Substitutions in a minibinder against Twortvirinae ORF171

The target was ORF171 from Twortvirinae, or possibly one domain of it.

Target sequence: MKLYQVEHDNCEPYEENYHYREDKVYKDKEKLVQRLTEEGYEEEQDSFFGQQFVKDFVIGIDVVRIHELTIED

Starting binder sequence: GGNSNVPLSPAQRALIRAKMEEQKKKVSPSIFASMMYLLKHAKSVREGLRIIKEIVERDGISKEDKKNLRRFLIFISYLRQ

Predicted complex (target, then binder):
């Protein structure tokens, strides 16, 4: 079974908690992508990072990356 | 000590070189020069975003070019952490 985890990264690595993973995991990647789009993220395909979702703020950004988790057993 | 002040490793330099070669084929010479400027001068994403804003105001670049600069900034910030 595949599960999906959301990582947030404000790209300011000198700051406390500049990146974190959400406590929730998702079973449906399509619904997760839809939710991100509704929240104002734009999907991008990066040659290095692959799929990522970027949202602009007044003086910063937030980058979301979706990680696939594999369940053992 | 802050990781942003550590010299880049050979592997990190190779990744940046590969990214720059990719971008050189994809964007105009002026946007490529802006990427070089970001690489040299942007010490944080917030500083880089300010630089990009100045480029937009000065040169009137397209939305796509602005997104390319932003994406490049995300890449170099990741490699410097």
């Amino acid at each position: 079974m595949k599960l999906y985890q959301v990582e947030h990264d404000n790209c300011e690595p000198y700051e406390e908690n500049y990146h974190y993973r959400e406590d929730k995991v998702y079973k449906d990647k399509e619904k997760l992508v839809q939710r991100l789009t509704e929240e104002g993220y734009e999907e991008e395909q990066d040659s290095f990072f692959g799929q990522q979702f970027v949202k602009d703020f007044v003086i910063g950004i937030d980058v979301v990356r979706i990680h696939e988790l594999t369940i053992e057993d | 000590g802050g990781n942003s002040n550590v010299p880049l490793s050979p592997a990190q330099r190779a990744l940046i070189r590969a990214k720059m070669e990719e971008q050189k084929k994809k964007v105009s010479p002026s946007i490529f020069a802006s990427m070089m400027y970001l690489l040299k001068h942007a010490k944080s994403v917030r500083e880089g975003l300010r630089i990009i804003k100045e480029i937009v105001e000065r040169d009137g670049i397209s939305k796509e070019d602005k997104k390319n600069l932003r994406r490049f900034l995300i890449f170099i910030s990741y490699l410097r952490q």

All structures and outcomes described here were predicted by computation, and none was verified by measurement.

The first mutant was R71Y, in helix 4 of the binder, where R71 formed a salt bridge with target E44 and lay against target D46. It ranked worse than the starting design and could not be placed on the target with confidence. Tyrosine has no positive charge, so it was probably a poorer partner for these acidic residues.

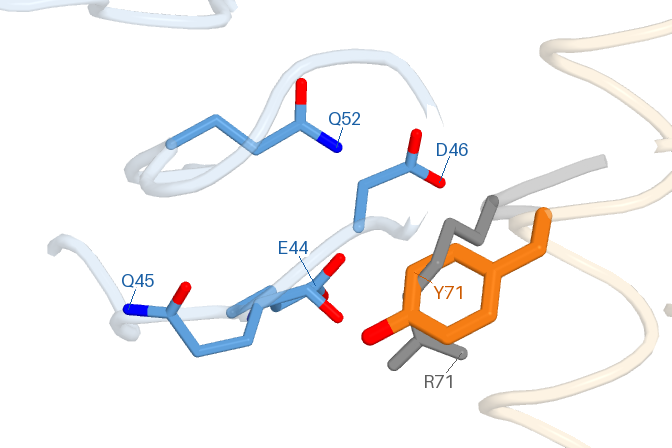
R71Y overlaid on the earlier pose near target E44, Q45, D46 and Q52, with the old side chain gray, the new one orange and the target's residues blue. Here and below, any dashes link polar atoms that lie close in one sampled model; only those that persist from model to model count as bonds in the text.

L49N/R70Y changed helices 3 and 4 together. Binder L49 rested on target G60 and I61, while binder R70 formed salt bridges with target E44 and D56 and lay across target V54. The modelled interaction got weaker, and no reliable complex emerged. The loss of a nonpolar contact, of the charge pairing, or of both could have been responsible.

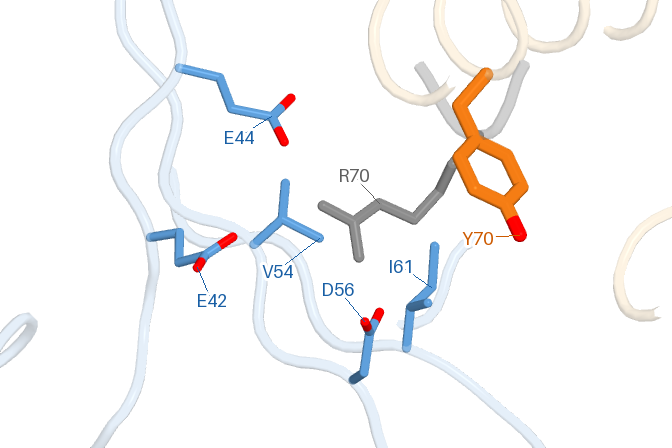
R70Y overlaid on the earlier pose, with target E42, E44, V54, D56 and I61.

L49M/R70L put methionine in place of the leucine on target G60 and I61, and leucine in place of the arginine paired with target E44 and D56. This mutant was predicted to bind more weakly than the start, and its placement was uncertain. Methionine is still nonpolar, which makes the lost charge a plausible cause, but neither substitution was tested alone.

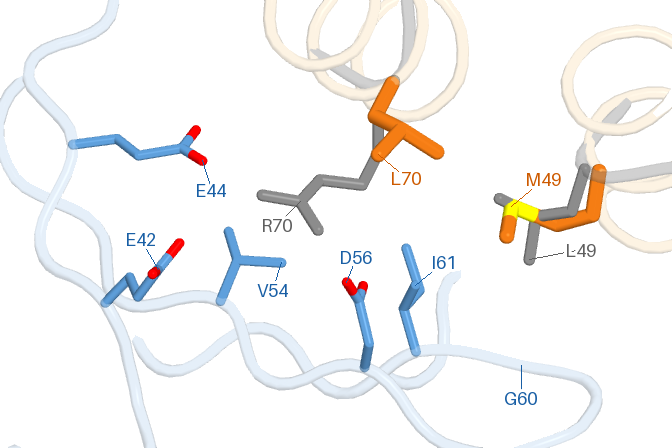
L49M and R70L overlaid on the earlier pose, with target E44, V54, D56, G60 and I61.

R71A/F75L removed the arginine paired with target E44 and the aromatic ring that met target F48. It ranked worse than the start and gave no dependable contacts. Both new side chains are smaller, and either the missing salt bridge or poorer coverage of target F48 may have mattered.

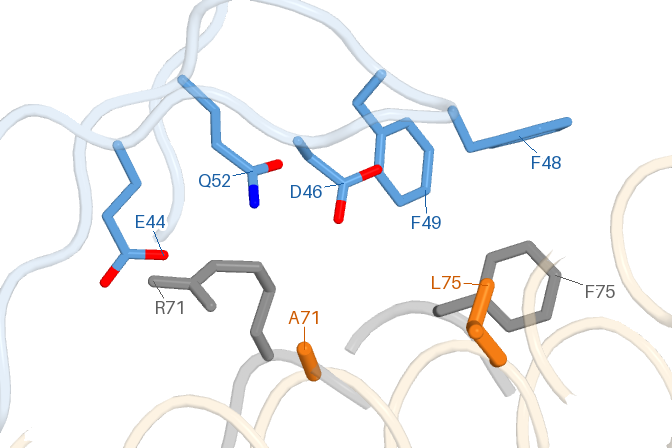
R71A and F75L overlaid on the earlier pose, with target E44, D46, F48 and F49.

L49N was then made alone, changing only the side chain on target G60 and I61. The modelled interaction was weaker than at the start, with no well-defined binding position. A polar amide is probably a poor replacement for leucine against glycine and isoleucine, which offer no side-chain hydrogen bonds.

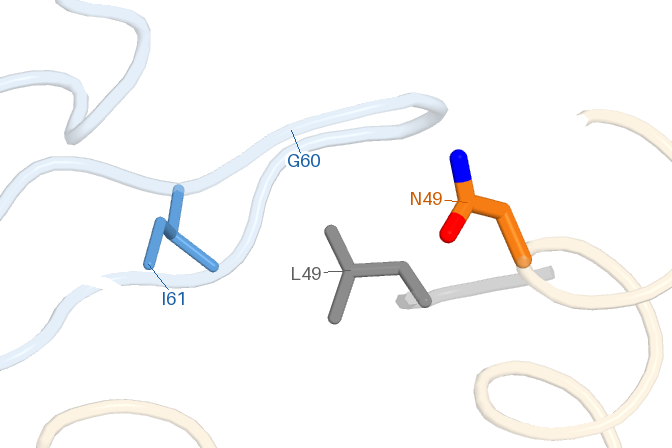
L49N overlaid on the earlier pose, with target G60 and I61.

R70Y was also made alone, replacing the arginine that reached target E44, V54 and D56. It ranked worse, so the starting design remained the best design so far. Its contacts could not be established, but the result suggested that the starting arrangement relied on a positive charge here.

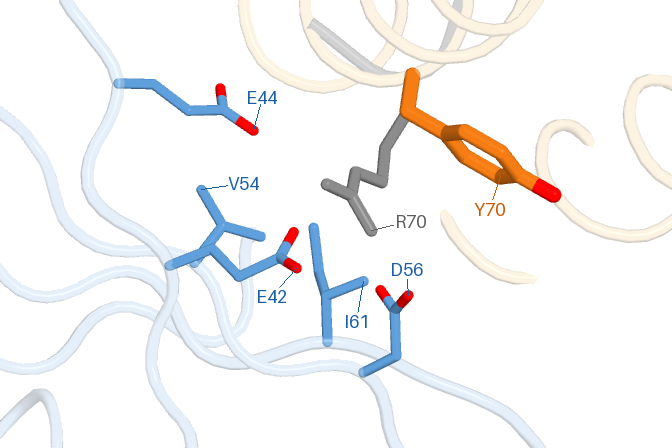
R70Y alone, overlaid on the earlier pose beside target E42, E44, V54, D56 and I61.

V45K/R70Y combined that same replacement of the arginine with a lysine in helix 3, where binder V45 sat against target C11, E12 and I61. The mutant was predicted to bind far more tightly and became the best design so far. The binder shifted on the target. Its K45 formed a salt bridge with target D9 and lay along target N10 and Y18, hydrogen bonding to their backbones. Its Y70 settled against target C11, I59, G60 and I61, with a hydrogen bond to the G60 backbone. Binder L49 left target G60 for C11, E12 and P13, and binder R46 lost its links to target E12 and E15.

Since R70Y alone had ranked worse, its effect apparently depended on the lysine. One reading is that K45 favored a new position in which the tyrosine ring covered nonpolar surface previously occupied by the valine. V45K was never tested alone, so its separate contribution remained unknown.

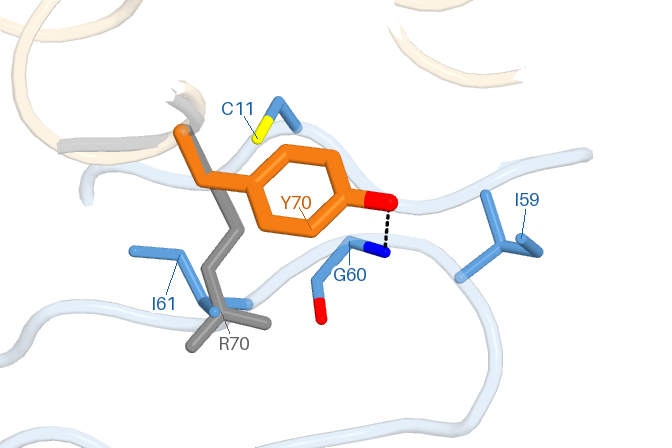
R70Y with the old binder overlaid on the new pose, showing target C11, I59, G60 and I61.

K19R was added to V45K/R70Y. Binder K19, in helix 1, formed a salt bridge with target D46 and a hydrogen bond to target S47. The modelled interaction got stronger, and K19R/V45K/R70Y was carried forward as the best design so far. R19 kept the salt bridge but not the hydrogen bond. Its broader charged group may have met the aspartate more favorably, although the contacts alone did not explain the gain.

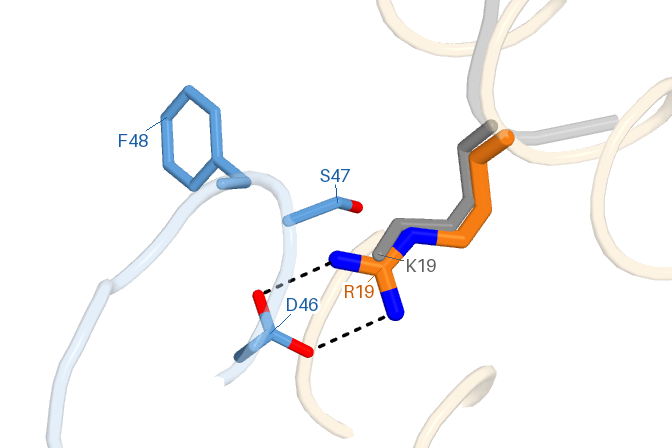
K19R beside target D46, S47 and F48.

Y70N replaced the ring that covered target C11, G60 and I61 and hydrogen bonded to the G60 backbone. It ranked far worse than the best design so far, and no trustworthy complex was obtained. Asparagine can form hydrogen bonds, but it probably lacked the reach and nonpolar surface needed in the shifted arrangement.

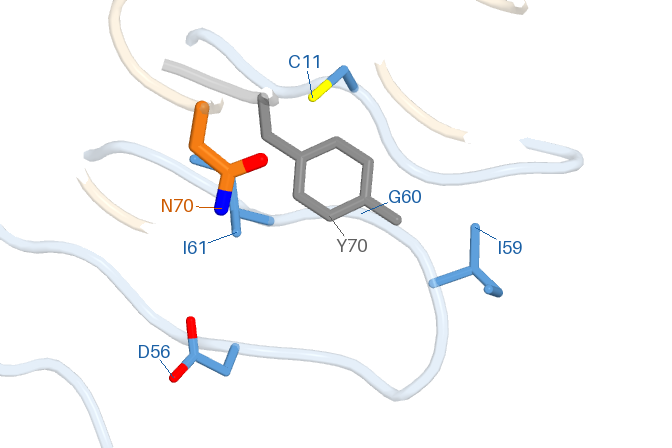
Y70N overlaid on the earlier pose, with target C11, D56, I59, G60 and I61.

R19F/L79A changed the arginine paired with target D46 and a helix 4 leucine that only grazed target F48. Predicted binding was far weaker, and the binder's position was unresolved. Phenylalanine cannot pair with an aspartate, while shortening L79 might have loosened the binder's own packing. These effects could not be separated.

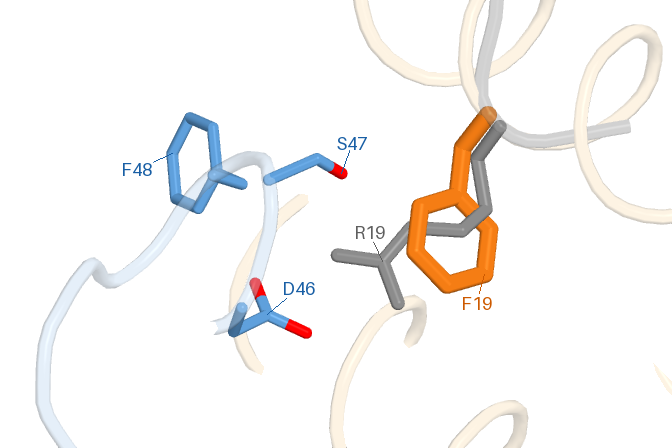
R19F overlaid on the earlier pose, with target D46, S47 and F48.

K45V/Y70R restored the original residues in place of the lysine at target D9, N10 and Y18 and the tyrosine at target C11, G60 and I61, while keeping binder R19. It ranked far worse. The binder moved back to contacts much like those at the start, with V45 against target C11, E12 and I61, and R70 forming salt bridges with target E42, E44 and D56. That charge pairing apparently did not make up for the fit that lysine and tyrosine provided together.

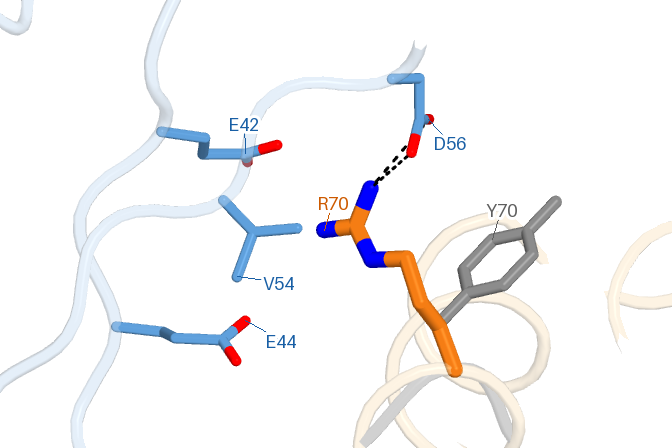
Y70R with the old binder overlaid on the new pose, showing target E42, E44, V54 and D56.

R46S/Q81H altered a helix 3 arginine that leaned on and hydrogen bonded to target Y18, along with the terminal glutamine that hydrogen bonded to target H19. The modelled interaction got weaker. Binder S46 only brushed target N17, and H81 made scant contact with target H19. Binder K45 also exchanged target Y18 for N17, and Y70 lost target C11. The missing hydrogen bonds and these secondary changes may all have contributed.

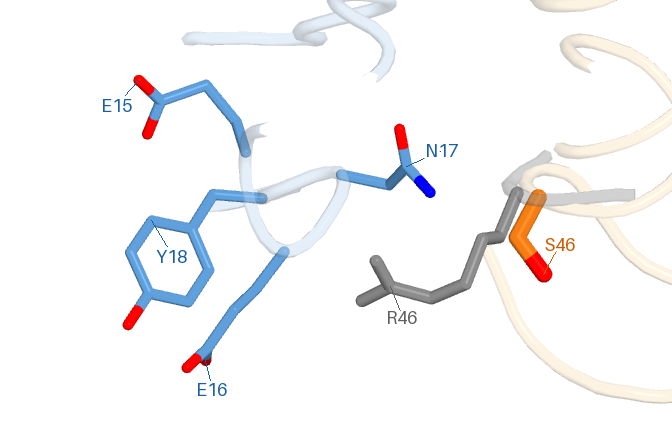
R46S beside target E15, E16, N17 and Y18.

R19Q/K45R replaced the arginine paired with target D46 and the lysine held by target D9, N10 and Y18. It was predicted to bind far more weakly. Binder Q19 had no salt bridge and just reached target S47. Binder R45 kept the links to target D9 and the N10 backbone and lay against target C11 and Y18, but lacked the hydrogen bond to the Y18 backbone. Either the lost charge at 19 or the bulkier group at 45 could have caused the drop.

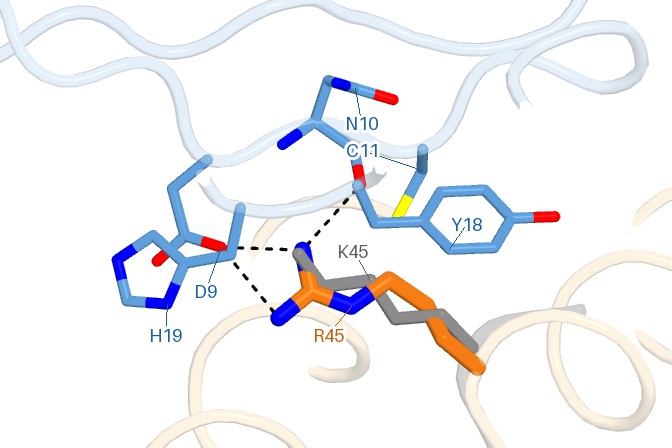
K45R among target D9, N10, C11, Y18 and H19.

K67R/Q81L changed a helix 4 lysine that formed a salt bridge with target D56, and the glutamine bonded to target H19. It ranked far worse and could not be positioned reliably. Leucine cannot make the glutamine's side-chain hydrogen bond, but arginine may also have fitted poorly despite preserving the charge.

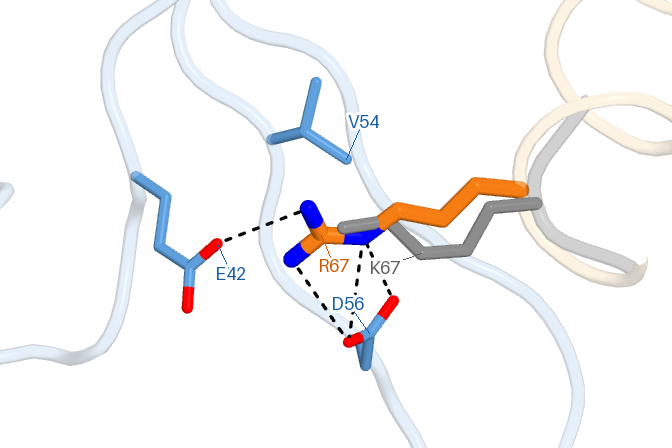
K67R near target E42, V54 and D56.

Y78F removed the hydroxyl from a helix 4 ring nestled against target H19, F48 and F49. The modelled interaction got weaker. Binder F78 touched the same residues, so the contacts did not explain the difference. The hydroxyl may have suited the polar surroundings of this aromatic patch.

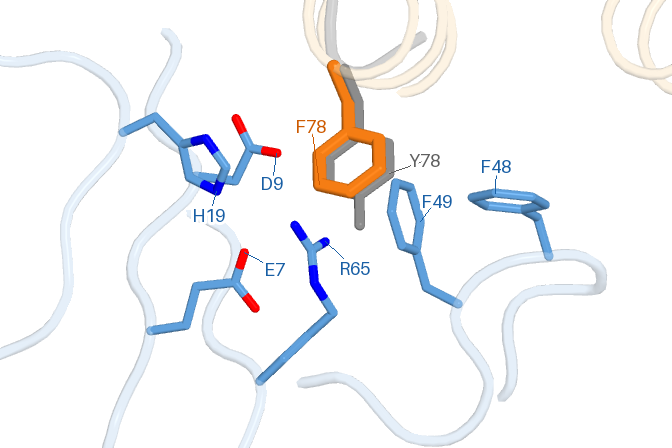
Y78F with target E7, D9, H19, F48, F49 and R65.

R46F put an aromatic ring in place of the arginine that lay against target Y18 and hydrogen bonded to it. Predicted binding became far weaker, with no convincing placement. Together with R46S/Q81H, this suggested that the position favored a long, hydrogen-bonding side chain, perhaps also a positive one, given the acidic target loop nearby.

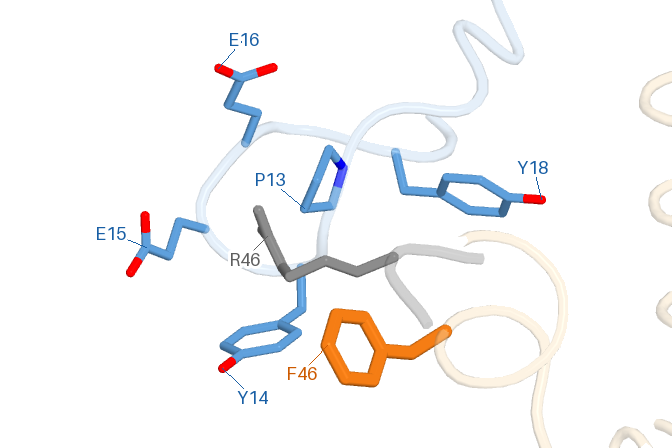
R46F beside target P13, Y14, E15, E16 and Y18.

E22P/F75Y changed the helix 1 glutamate that hydrogen bonded to target S47 and the phenylalanine against target F48. It ranked far worse, and its contacts remained uncertain. Proline cannot make that bond and tends to disrupt helices, although the added hydroxyl at binder position 75 may also have been unfavorable.

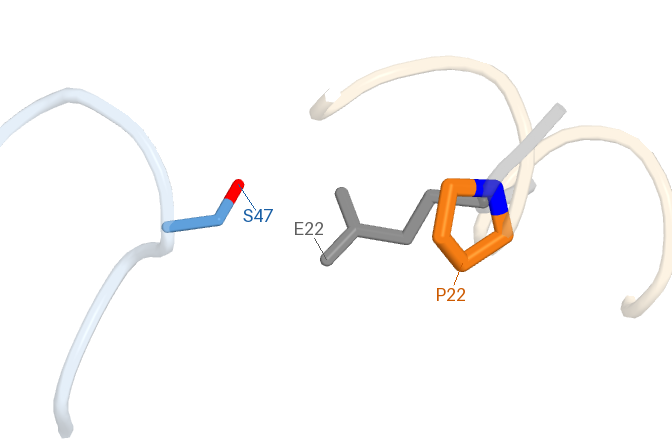
E22P overlaid on the earlier pose, with target S47.

E22Q/L49K neutralized the glutamate bonded to target S47 and put a charge where binder L49 met target C11, E12 and Y18. The modelled interaction was far weaker, and no credible complex emerged. Partly burying a lysine may have been costly even near acidic residues, but the effect of E22Q was not isolated.

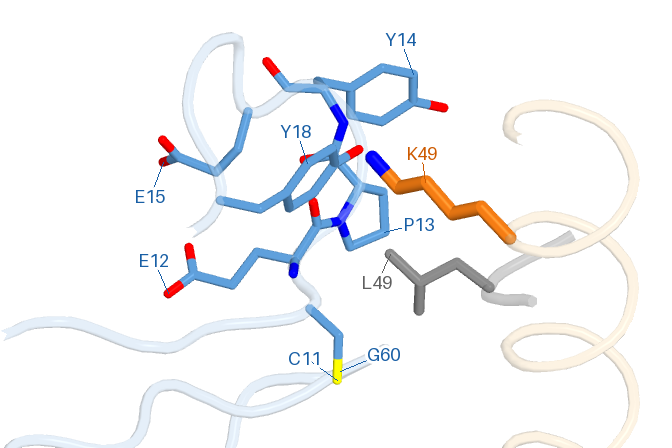
L49K overlaid on the earlier pose, with target C11, E12, P13, E15 and Y18.

The best design overall was K19R/V45K/R70Y, which ranked far better than the start and had a confidently predicted interface.

Final binder sequence: GGNSNVPLSPAQRALIRARMEEQKKKVSPSIFASMMYLLKHAKSKREGLRIIKEIVERDGISKEDKKNLYRFLIFISYLRQ

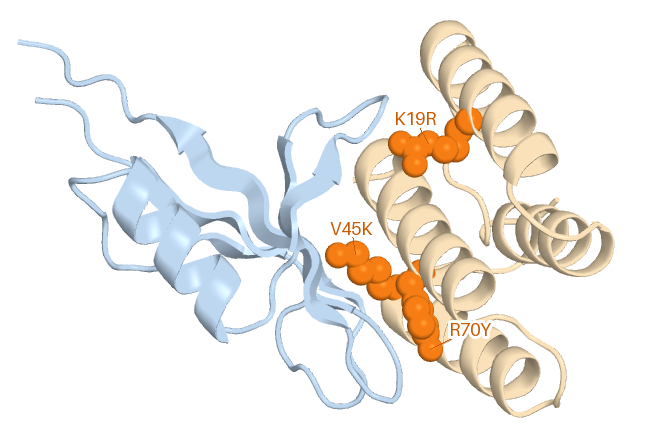
The whole final complex, with the target pale blue, the binder pale orange and the side chains of K19R, V45K and R70Y as orange spheres.

The predictions favored a binder that covered the target's nonpolar patches and met its acidic residues with well-placed positive charges. The largest gain came from a pair: lysine at binder position 45, reaching target D9 and the N10 and Y18 backbones, and tyrosine at 70, covering target C11, G60 and I61. Nearby, aliphatic binder residues filled out the interface, L49 against target C11, E12 and Y18, and I74 against a surface including target C11, I61 and V63. Binder L15, F75 and Y78 gathered around target F48, with tyrosine preferred to phenylalanine at 78. Binder L15 and I74 were never varied, so their roles rested on contacts alone.

Among the polar positions, the favored design paired binder R19, K67 and R71 with target D46, D56 and E44, respectively, with arginine preferred to lysine at 19. Binder E22, R46 and Q81 supplied hydrogen bonds to target S47, Y18 and H19, although binder positions 22, 67, 75 and 81 were changed only in double mutants. The predictions disfavored mutants that removed the charge at 19, 46 or 71, made 49 polar, or shortened Y70 to asparagine. They also disfavored tyrosine at 70 without lysine at 45, so those substitutions were best kept together.